Designing an antibody against an ArsR-type helix-turn-helix protein

A glutamine at the tip of a helix, just before a glycine leads the chain into a strand, marks the middle of this site on an HTH ArsR-type domain-containing protein. The binder is an antibody Fv. Nothing here is measured in a laboratory: every structure and outcome is a computed prediction.

The target sequence is MSSTESPDLTRMRQSADEAGRLLKALGNPDRLLLLCLLSQGESHVGGLEERLGIGQPTLSQQLGVLRREGLVETRKDGKQVYYRISSPQALAVIQTLYRLYCAEDGQ

The starting design is VH: EVQLVESGGGLVQPGGSLRLSCAASGFTLRFHQIHWVRQAPGKGLEWVASIDSFFSLTYYADSVKGRFTISADTSKNTAYLQMNSLRAEDTAVYYCARLWTLLHPDEDYWGQGTLVTVSS VL: DIQMTQSPSSLSASVGDRVTITCRASQSLSLFLAWYQQKPGKAPKLLIYSADSRPSGVPSRFSGSRSGTDFTLTISSLQPEDFATYYCQQLSLESVTFGQGTKVEIK

Backbone model:
């Protein structure tokens, strides 16, 4: 049975659901820092650990959330697994947050 | 405006040392990775070293590990490349750069380079 | 470690020609590939970032594309100022890699 709401409202609801899911995935300081780093270059797990000091198993858990949400993807290089940002929407949000909170001229 | 200015190049004998400087202006060096990239005469670009002053991390190409040290003095907004045990194959123009990233994709800045010649 | 192989190493072309340069990576680089243009005596200039995006001020005749591990720079109609050497570049948090370069010469 078709919905009685307009197609425009249905599309708006779908977009809000997607945005809400993205914001929930970003709503963790460790995941924000990981995405900020991965916006600057891909890296293997050891490189991320070295920079942020996030130990296991927490680092793997946070990377797992990001991967399951489609915000990062992986590649293998020998025994190492490299992570890289893969969501244009997440990148745009990270760029905005960096400008607002972390930029040199911030204001 | 963002600027990077290299200095310290010159003629040095094999086995000698030089220290290159990269003076940054228009941005705070501490918050950006700085890279040294060299180019031998008639050859391609070769990455040499990188420093992330915020995290106190340095990275080196295999060809220079153990001989070169990248550092920064954030109070002077300047990065350095200490080059020891120089070889003829280190002869190149040395650029310092702040490279694009997905976070700042339009922000790619290079100095004009400084020539290092290693010759007996 | 990512190996990148550019081809051709050099080419001769006339003004108005369509020129294609290929960079093959040993593994997928996703968004962390760029193309640089370098003229004699000058520092390299960023031409394409994120495999296919142009920075402000880069003419629309320059385009980039990706297919798997093959990255392509195309100049749709070569201009006199385009005779230069072109490099592909990969970026990670721990390293930077450049291709060997492609010299584009006037015929």
């Amino acid at each position: 049975m078709s919905s009685t709401e307009s197609p425009d409202l249905t599309r708006m609801r779908q977009s809000a659901d997607e945005a809400g899911r993205l914001l929930k995935a970003l709503g963790n300081p460790d995941r924000l820092l990981l995405l900020c780093l991965l916006s600057q270059g891909e890296s293997h797990v050891g490189g991320l650990e070295e920079r942020l000091g996030i130990g296991q198993p927490t680092l793997s858990q946070q990377l797992g959330v990001l991967r399951r949400e489609g915000l990062v993807e992986t590649r293998k290089d020998g025994k190492q697994v490299y992570y890289r940002i893969s969501s244009p929407q997440a990148l745009a949000v990270i760029q905005t947050l960096y400008r607002l909170y972390c930029a040199e001229d911030g204001q | 405006e963002v600027q990077l200015v290299e200095s310290g190049g010159g003629l040095v004998q094999p086995g000698g040392s030089l220290r290159l400087s990269c003076a940054a202006s228009g941005f705070t060096l501490r918050f950006h990775q700085i890279h040294w990239v060299r180019q031998a005469p008639g050859k391609g670009l070769e990455w040499v070293a990188s420093i992330d002053s915020f995290f106190s991390l340095t990275y080196y190409a295999d060809s220079v590990k153990g001989r070169f040290t990248i550092s920064a003095d954030t109070s002077k907004n300047t990065a350095y490349l200490q080059m020891n045990s120089l070889r003829a194959e280190d002869t190149a123009v040395y650029y310092c750069a702040r490279l694009w990233t997905l976070l700042h994709p339009d922000e790619d800045y290079w100095g004009q380079g400084t020539l290092v010649t290693v010759s007996s | 470690d990512i190996q990148m192989t550019q081809s051709p190493s050099s080419l001769s072309a006339s003004v108005g020609d369509r020129v294609t340069i290929t960079c093959r990576a040993s593994q997928s680089l996703s968004l962390f590939l760029a193309w640089y243009q370098q003229k004699p005596g000058k520092a390299p200039k960023l031409l394409i970032y994120s495999a296919d995006s142009r920075p402000s001020g880069v003419p629309s005749r320059f385009s980039g594309s990706r297919s798997g591990t093959d990255f392509t720079l195309t100049i749709s109609s070569l201009q006199p100022e385009d005779f230069a050497t072109y490099y592909c570049q990969q970026l990670s948090l721990e390293s930077v890699t450049f291709g060997q370069g492609t010299k584009v010469e006037i015929k």

H: and L: mark the antibody's heavy and light chains, and residues without a prefix belong to the target. Numbering runs sequentially along each chain rather than following an antibody scheme. Each variant is compared with the parent sequence, the best design up to that point.

What happens with H:Gln33 to Arg in CDR-H1 and L:Phe32 to Tyr in CDR-L1? The variant is expected to be a stronger binder, and both swaps enter the parent sequence. H:Gln33 only grazed Arg51, whereas the arginine hydrogen-bonds to Gln40, despite bringing a like charge near Arg51. L:Phe32 lay against Ser39, Gln40, Gly41 and Ile85. The tyrosine rests on Leu38, Gly41 and Arg84 and hydrogen-bonds to the backbone of Leu38 and Ile85, plausibly through its added hydroxyl. Either swap could account for the gain.

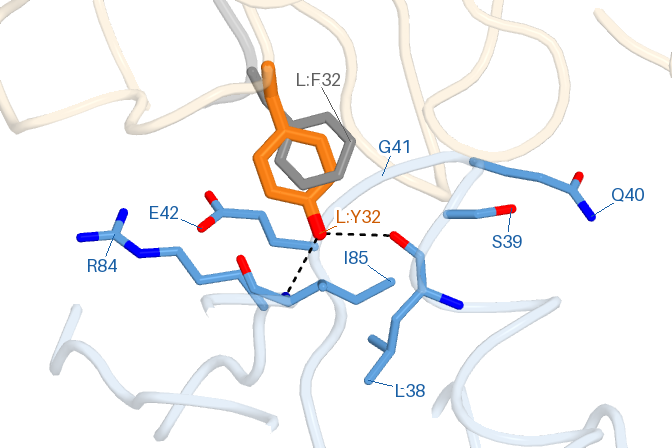
L:Phe32 to Tyr is shown near Leu38, Gly41, Arg84 and Ile85, with the old side chain gray, the new one orange and target residues blue. The close-ups each come from a single predicted structure, whose polar contacts are dashed; only those that persist from model to model count as bonds in the text.

How does the design fare with H:His32 to Val in CDR-H1 and L:Leu91 to Asn in CDR-L3? This pair is predicted to be deleterious and is dropped. The valine loses the histidine's faint contact with Tyr98 and Glu104, while the asparagine skims Gln40, Gly41 and Glu42 much as the leucine did. Nearby, H:Phe55 leaves Arg51 and gains Cys36. Such small changes do not clearly explain the result.

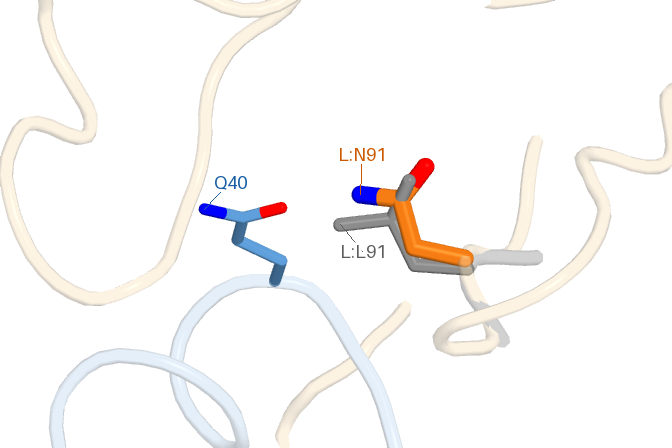
L:Leu91 to Asn is shown beside Gln40.

What about H:Leu102 to Val in CDR-H3 with L:Leu93 to Ile in CDR-L3? A weaker binder is expected, so both leucines stay. H:Leu102 nestles among Ser39, Ile85 and Leu91, and its backbone hydrogen-bonds to Ser39 and Gln95. The shorter valine loses Ile85 and the Gln95 bond. The isoleucine adds contact with Leu37 and Gly41 but gives up the backbone-to-backbone bond between L:Leu93 and Glu42. Both new side chains branch close to the main chain, which may hinder these close approaches.

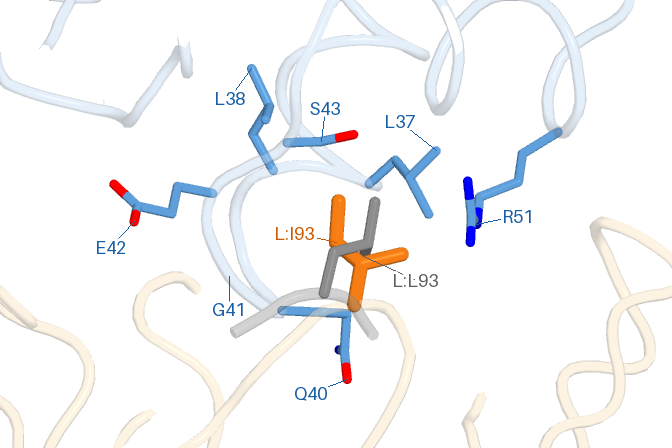
L:Leu93 to Ile is shown among Leu37, Gln40, Glu42, Ser43 and Arg51.

Where do H:Leu102 to Phe and, in CDR-L1, L:Leu29 to Arg lead? They are predicted to be highly damaging, and neither is kept. The phenylalanine preserves the backbone bonds but misses Ile85, perhaps because a flat ring fits the hollow poorly. L:Leu29 hardly reached Arg84. The arginine bonds to it through the backbone, while neighbouring L:Ser30 loses its contact there. These shifts look modest for so large a decline.

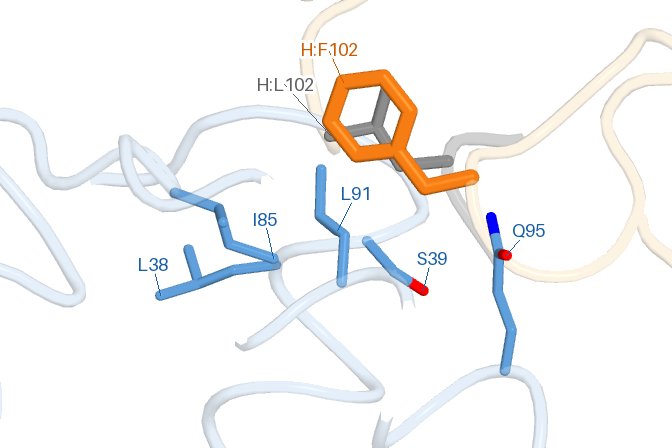
H:Leu102 to Phe is shown with Ser39, Ile85, Leu91 and Gln95.

Suppose H:Phe55 to Leu in CDR-H2 comes with H:Leu102 to Ile? This variant is expected to be a much weaker binder and is set aside. H:Phe55 spanned Leu37 and Arg51, but the smaller leucine reaches only Arg51. Isoleucine at H:102 keeps the backbone bonds yet loses Ile85. Since it is an isomer of leucine, shape may matter here as well as hydrophobicity.

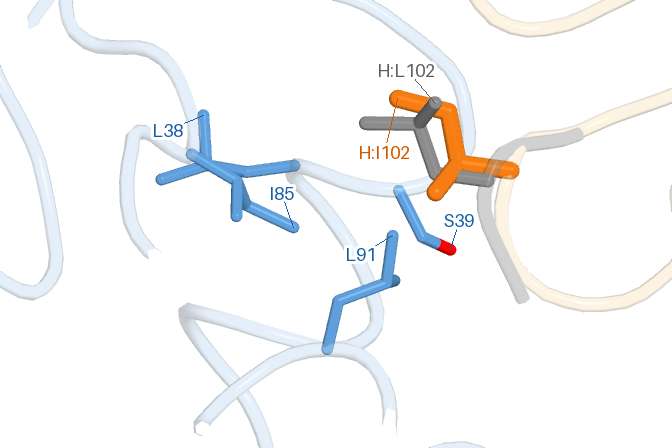
H:Leu102 to Ile is shown with Leu38, Ser39, Ile85 and Leu91.

What if H:Leu102 to Phe is paired with L:Glu94 to Tyr in CDR-L3? The combination is predicted to be strongly deleterious, leaving the parent sequence unchanged. The glutamate only brushed His44 and Gly47, while the tyrosine lies against Ser43 and His44 and hydrogen-bonds to both. However, the phenylalanine loses Ile85 and the Gln95 bond, and L:Leu93 slips off Arg51. New bonds at the rim apparently fail to offset the other changes.

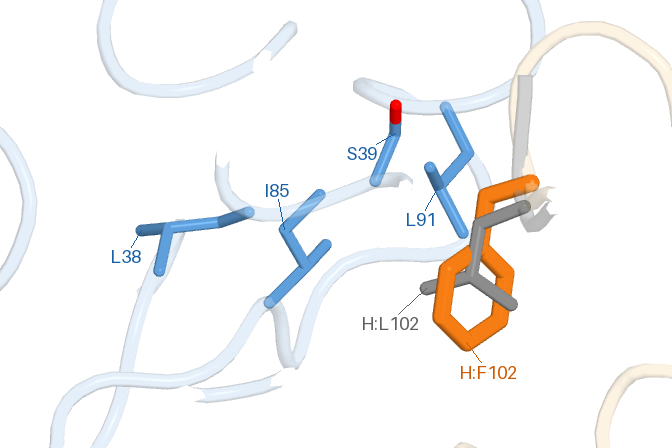
H:Leu102 to Phe is shown near Leu38, Ser39, Ile85 and Leu91.

How do H:Asp52 to Trp in CDR-H2 and L:Ser92 to Leu in CDR-L3 turn out? They are predicted to be advantageous, and both are carried forward. The aspartate began in a salt bridge with Arg51, but in the parent sequence it merely grazes Gln40. The tryptophan stretches across Cys36, Gln40 and Tyr98, a largely uncharged surface that should suit a broad ring. The leucine settles against Glu42, which the serine only skimmed. H:Phe31 also gains Cys102 and a backbone bond to Tyr98. The extra buried surface may explain the gain, though the swaps cannot be separated.

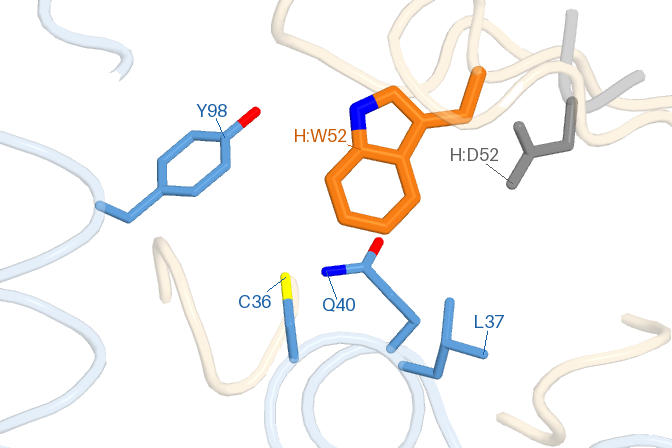
H:Asp52 to Trp is shown with Cys36, Leu37, Gln40 and Tyr98.

What follows from H:Phe31 to Leu in CDR-H1 together with H:Leu102 to Phe? The result is expected to be a weaker binder, and it is discarded. Leucine at H:31 retains the backbone bond to Tyr98 but lacks the ring's contact with Cys102, which H:Phe54 also loses. Phenylalanine at H:102 again misses Ile85. Both changes plausibly thin the hydrophobic contact.

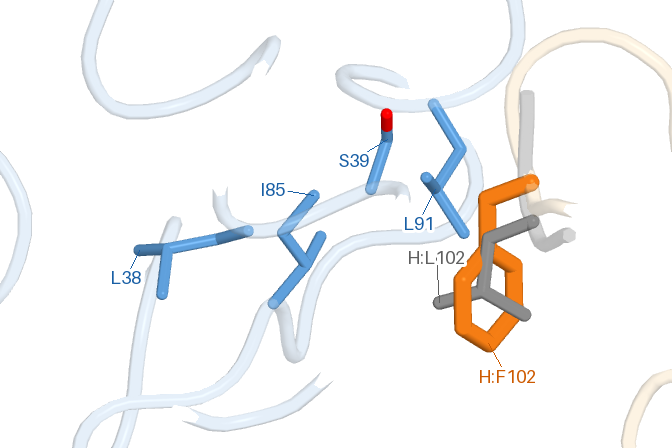
H:Leu102 to Phe is shown amid Leu38, Ser39, Ile85 and Leu91.

And H:Leu102 to Arg with L:Leu29 to Trp? These swaps are predicted to be damaging and are not adopted. The arginine hydrogen-bonds to the backbone of Ile85 instead of nestling against that residue, and the Gln95 bond passes to H:Leu103. A charge beside Leu91 may be costly to bury. The tryptophan presses on Glu42 and Arg75, where the leucine made little contact, but L:Asp1 loses its bond to Asp77 and L:Ile2 leaves Arg75.

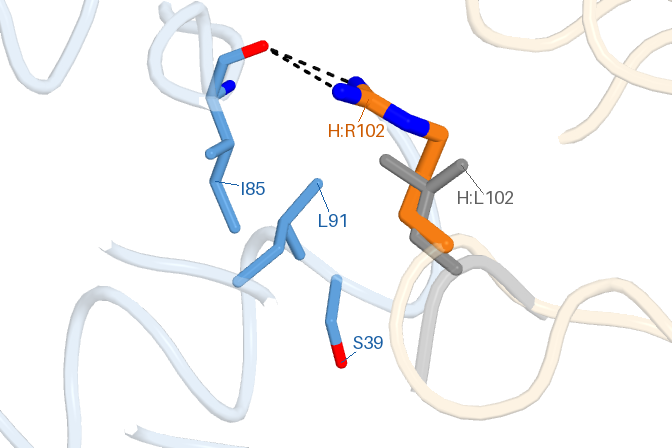
H:Leu102 to Arg is shown with Ser39, Ile85 and Leu91.

What is the effect of H:Phe27 to Trp in CDR-H1 and L:Tyr32 to Trp? The prediction is a weaker binder, so the parent sequence stands. Position H:27 stays peripheral, brushing Asp105 instead of Glu104. Tryptophan at L:32 covers the stretch from Leu38 to Glu42, but it loses Arg84 and the tyrosine's bonds to the Leu38 and Ile85 backbone. Broader coverage may be a poor substitute for a well-placed hydroxyl.

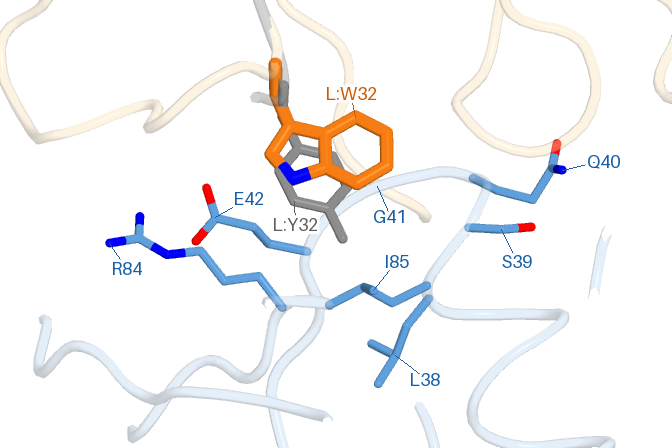
L:Tyr32 to Trp is shown along Leu38 to Glu42, with Arg84 and Ile85.

What do H:Arg33 to Leu and L:Tyr32 to Ile bring? They are predicted to be severely deleterious, and both are rejected. The leucine lies against Gln40 as the arginine did. The isoleucine, short and nonpolar, keeps only Gly41 and forms none of the tyrosine's hydrogen bonds. Bonds from L:Gln27 to Lys76 and from L:Ser28 to Arg84 also vanish, suggesting that CDR-L1 as a whole loosens.

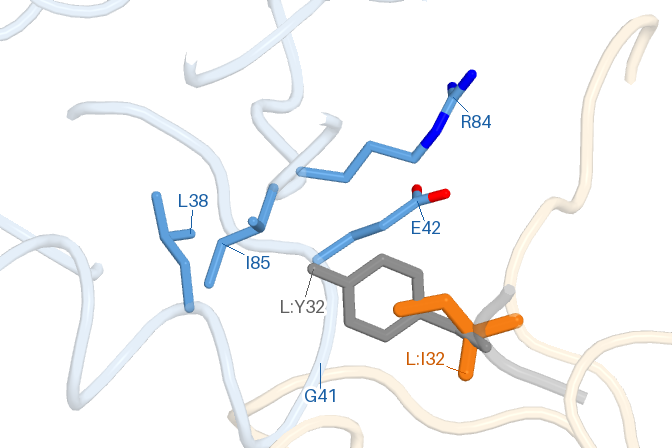
L:Tyr32 to Ile is shown with Leu38, Gly41, Glu42, Arg84 and Ile85.

How about H:Leu103 to Tyr in CDR-H3 with L:Leu92 to Asn? This variant is expected to be a weaker binder and goes no further. H:Leu103 sits against Ile94, Gln95 and Tyr98. The tyrosine keeps Ile94 but extends toward Ser39, Leu35 and Cys36, hydrogen-bonding to the backbone of the latter two. H:Phe31 and H:Trp52 both lose Tyr98, so the larger ring may disturb its neighbours. The asparagine also gives up the leucine's close contact with Glu42.

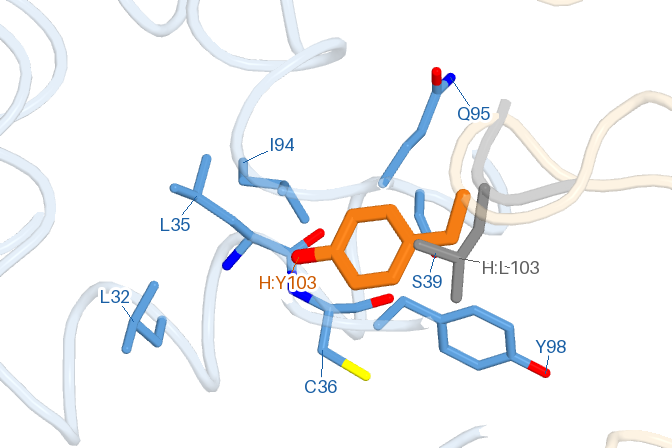
H:Leu103 to Tyr is shown with Leu35, Cys36, Ile94, Gln95 and Tyr98.

What comes of H:Leu103 to Phe with L:Leu93 to Ser? The pair is predicted to be very damaging, and the leucines remain. Like the tyrosine, the phenylalanine trades Gln95 and Tyr98 for Leu35, Cys36 and Ser39, and H:Phe31 again loses Tyr98 and Cys102. The serine hydrogen-bonds to the Glu42 backbone but lacks the leucine's contact with Leu37, Gln40 and Ser43. Both chains therefore seem to lose useful hydrophobic contact.

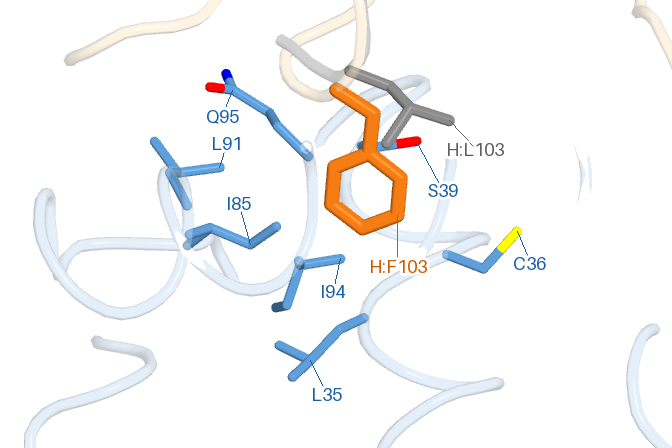
H:Leu103 to Phe is shown with Leu35, Cys36, Ser39, Leu91 and Ile94.

How does CDR-H1 take H:Thr28 to Ser and H:Arg33 to His? The change is predicted to be deleterious and is not retained. Serine, like threonine, scarcely meets Glu104. The histidine keeps the arginine's contact with Gln40 and adds a hydrogen bond, and L:Glu94 gains a salt bridge to Arg51. Meanwhile H:Trp52 loses Tyr98 and H:Phe54 loses Cys102. Those indirect losses may matter, as the direct contacts do not explain the decline.

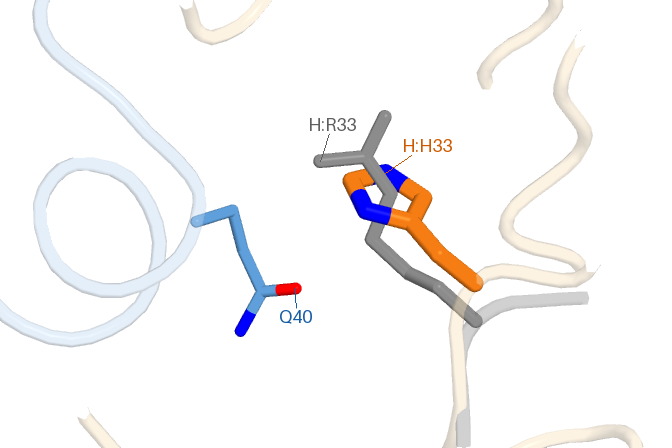
H:Arg33 to His is shown beside Gln40.

What of H:His32 to Tyr with H:Thr101 to Asn in CDR-H3? Together they are predicted to be beneficial, and both join the parent sequence. In the parent, the histidine hydrogen-bonds to Glu104, whereas the tyrosine only brushes Ala103. The asparagine keeps the threonine's contact with Gln40 and adds a hydrogen bond. Pairing one amide with another is a plausible source of the gain, but neither swap is tested alone.

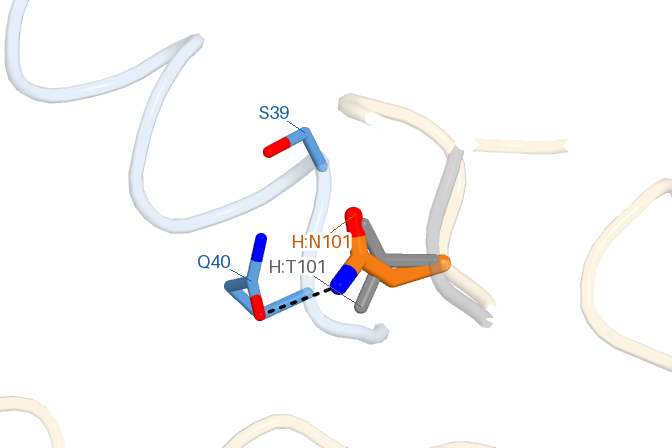
H:Thr101 to Asn is shown with Ser39 and Gln40.

This variant is the best overall, carrying H:Tyr32, H:Arg33, H:Trp52, H:Asn101, L:Tyr32 and L:Leu92. It is expected to be a much stronger binder than the starting design, and its interface is predicted with confidence.

Its sequence is VH: EVQLVESGGGLVQPGGSLRLSCAASGFTLRFYRIHWVRQAPGKGLEWVASIWSFFSLTYYADSVKGRFTISADTSKNTAYLQMNSLRAEDTAVYYCARLWNLLHPDEDYWGQGTLVTVSS VL: DIQMTQSPSSLSASVGDRVTITCRASQSLSLYLAWYQQKPGKAPKLLIYSADSRPSGVPSRFSGSRSGTDFTLTISSLQPEDFATYYCQQLLLESVTFGQGTKVEIK

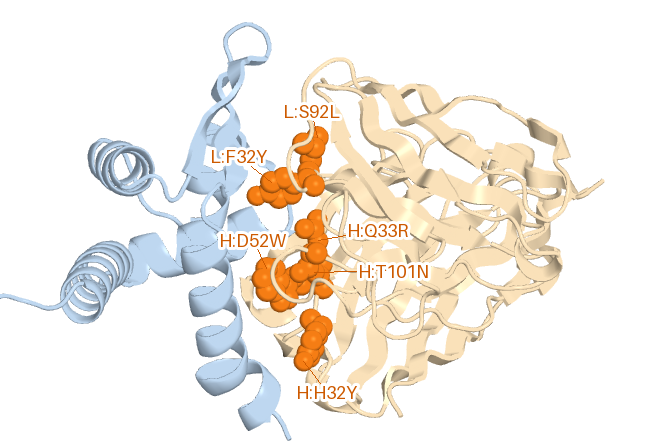
The whole final complex is shown with the target pale blue, the binder pale orange and side chains that differ from the start as orange spheres.

What does this target want from a binder? Because every swap comes with a partner, the preferences are inferences. The predictions favor surrounding Gln40 with an amide at H:101, arginine at H:33 and a broad tryptophan at H:52 that also reaches Cys36 and Tyr98. They favor tyrosine at L:32 for bonding to the Leu38 and Ile85 backbone, and phenylalanine at H:31 and H:55 for covering the helices around Cys102 and Leu37. Leucine is the favored shape at H:102 beside Ser39 and Leu91, at H:103 against Ile94 and Tyr98, and at L:93, whose backbone pairs with Glu42.

The predictions argue against rings at H:102 or H:103, a charge or early branching at H:102, isoleucine or serine at L:93, and losing the tyrosine at L:32. They give no reason to chase extra hydrogen bonds at the rim when the central contacts suffer.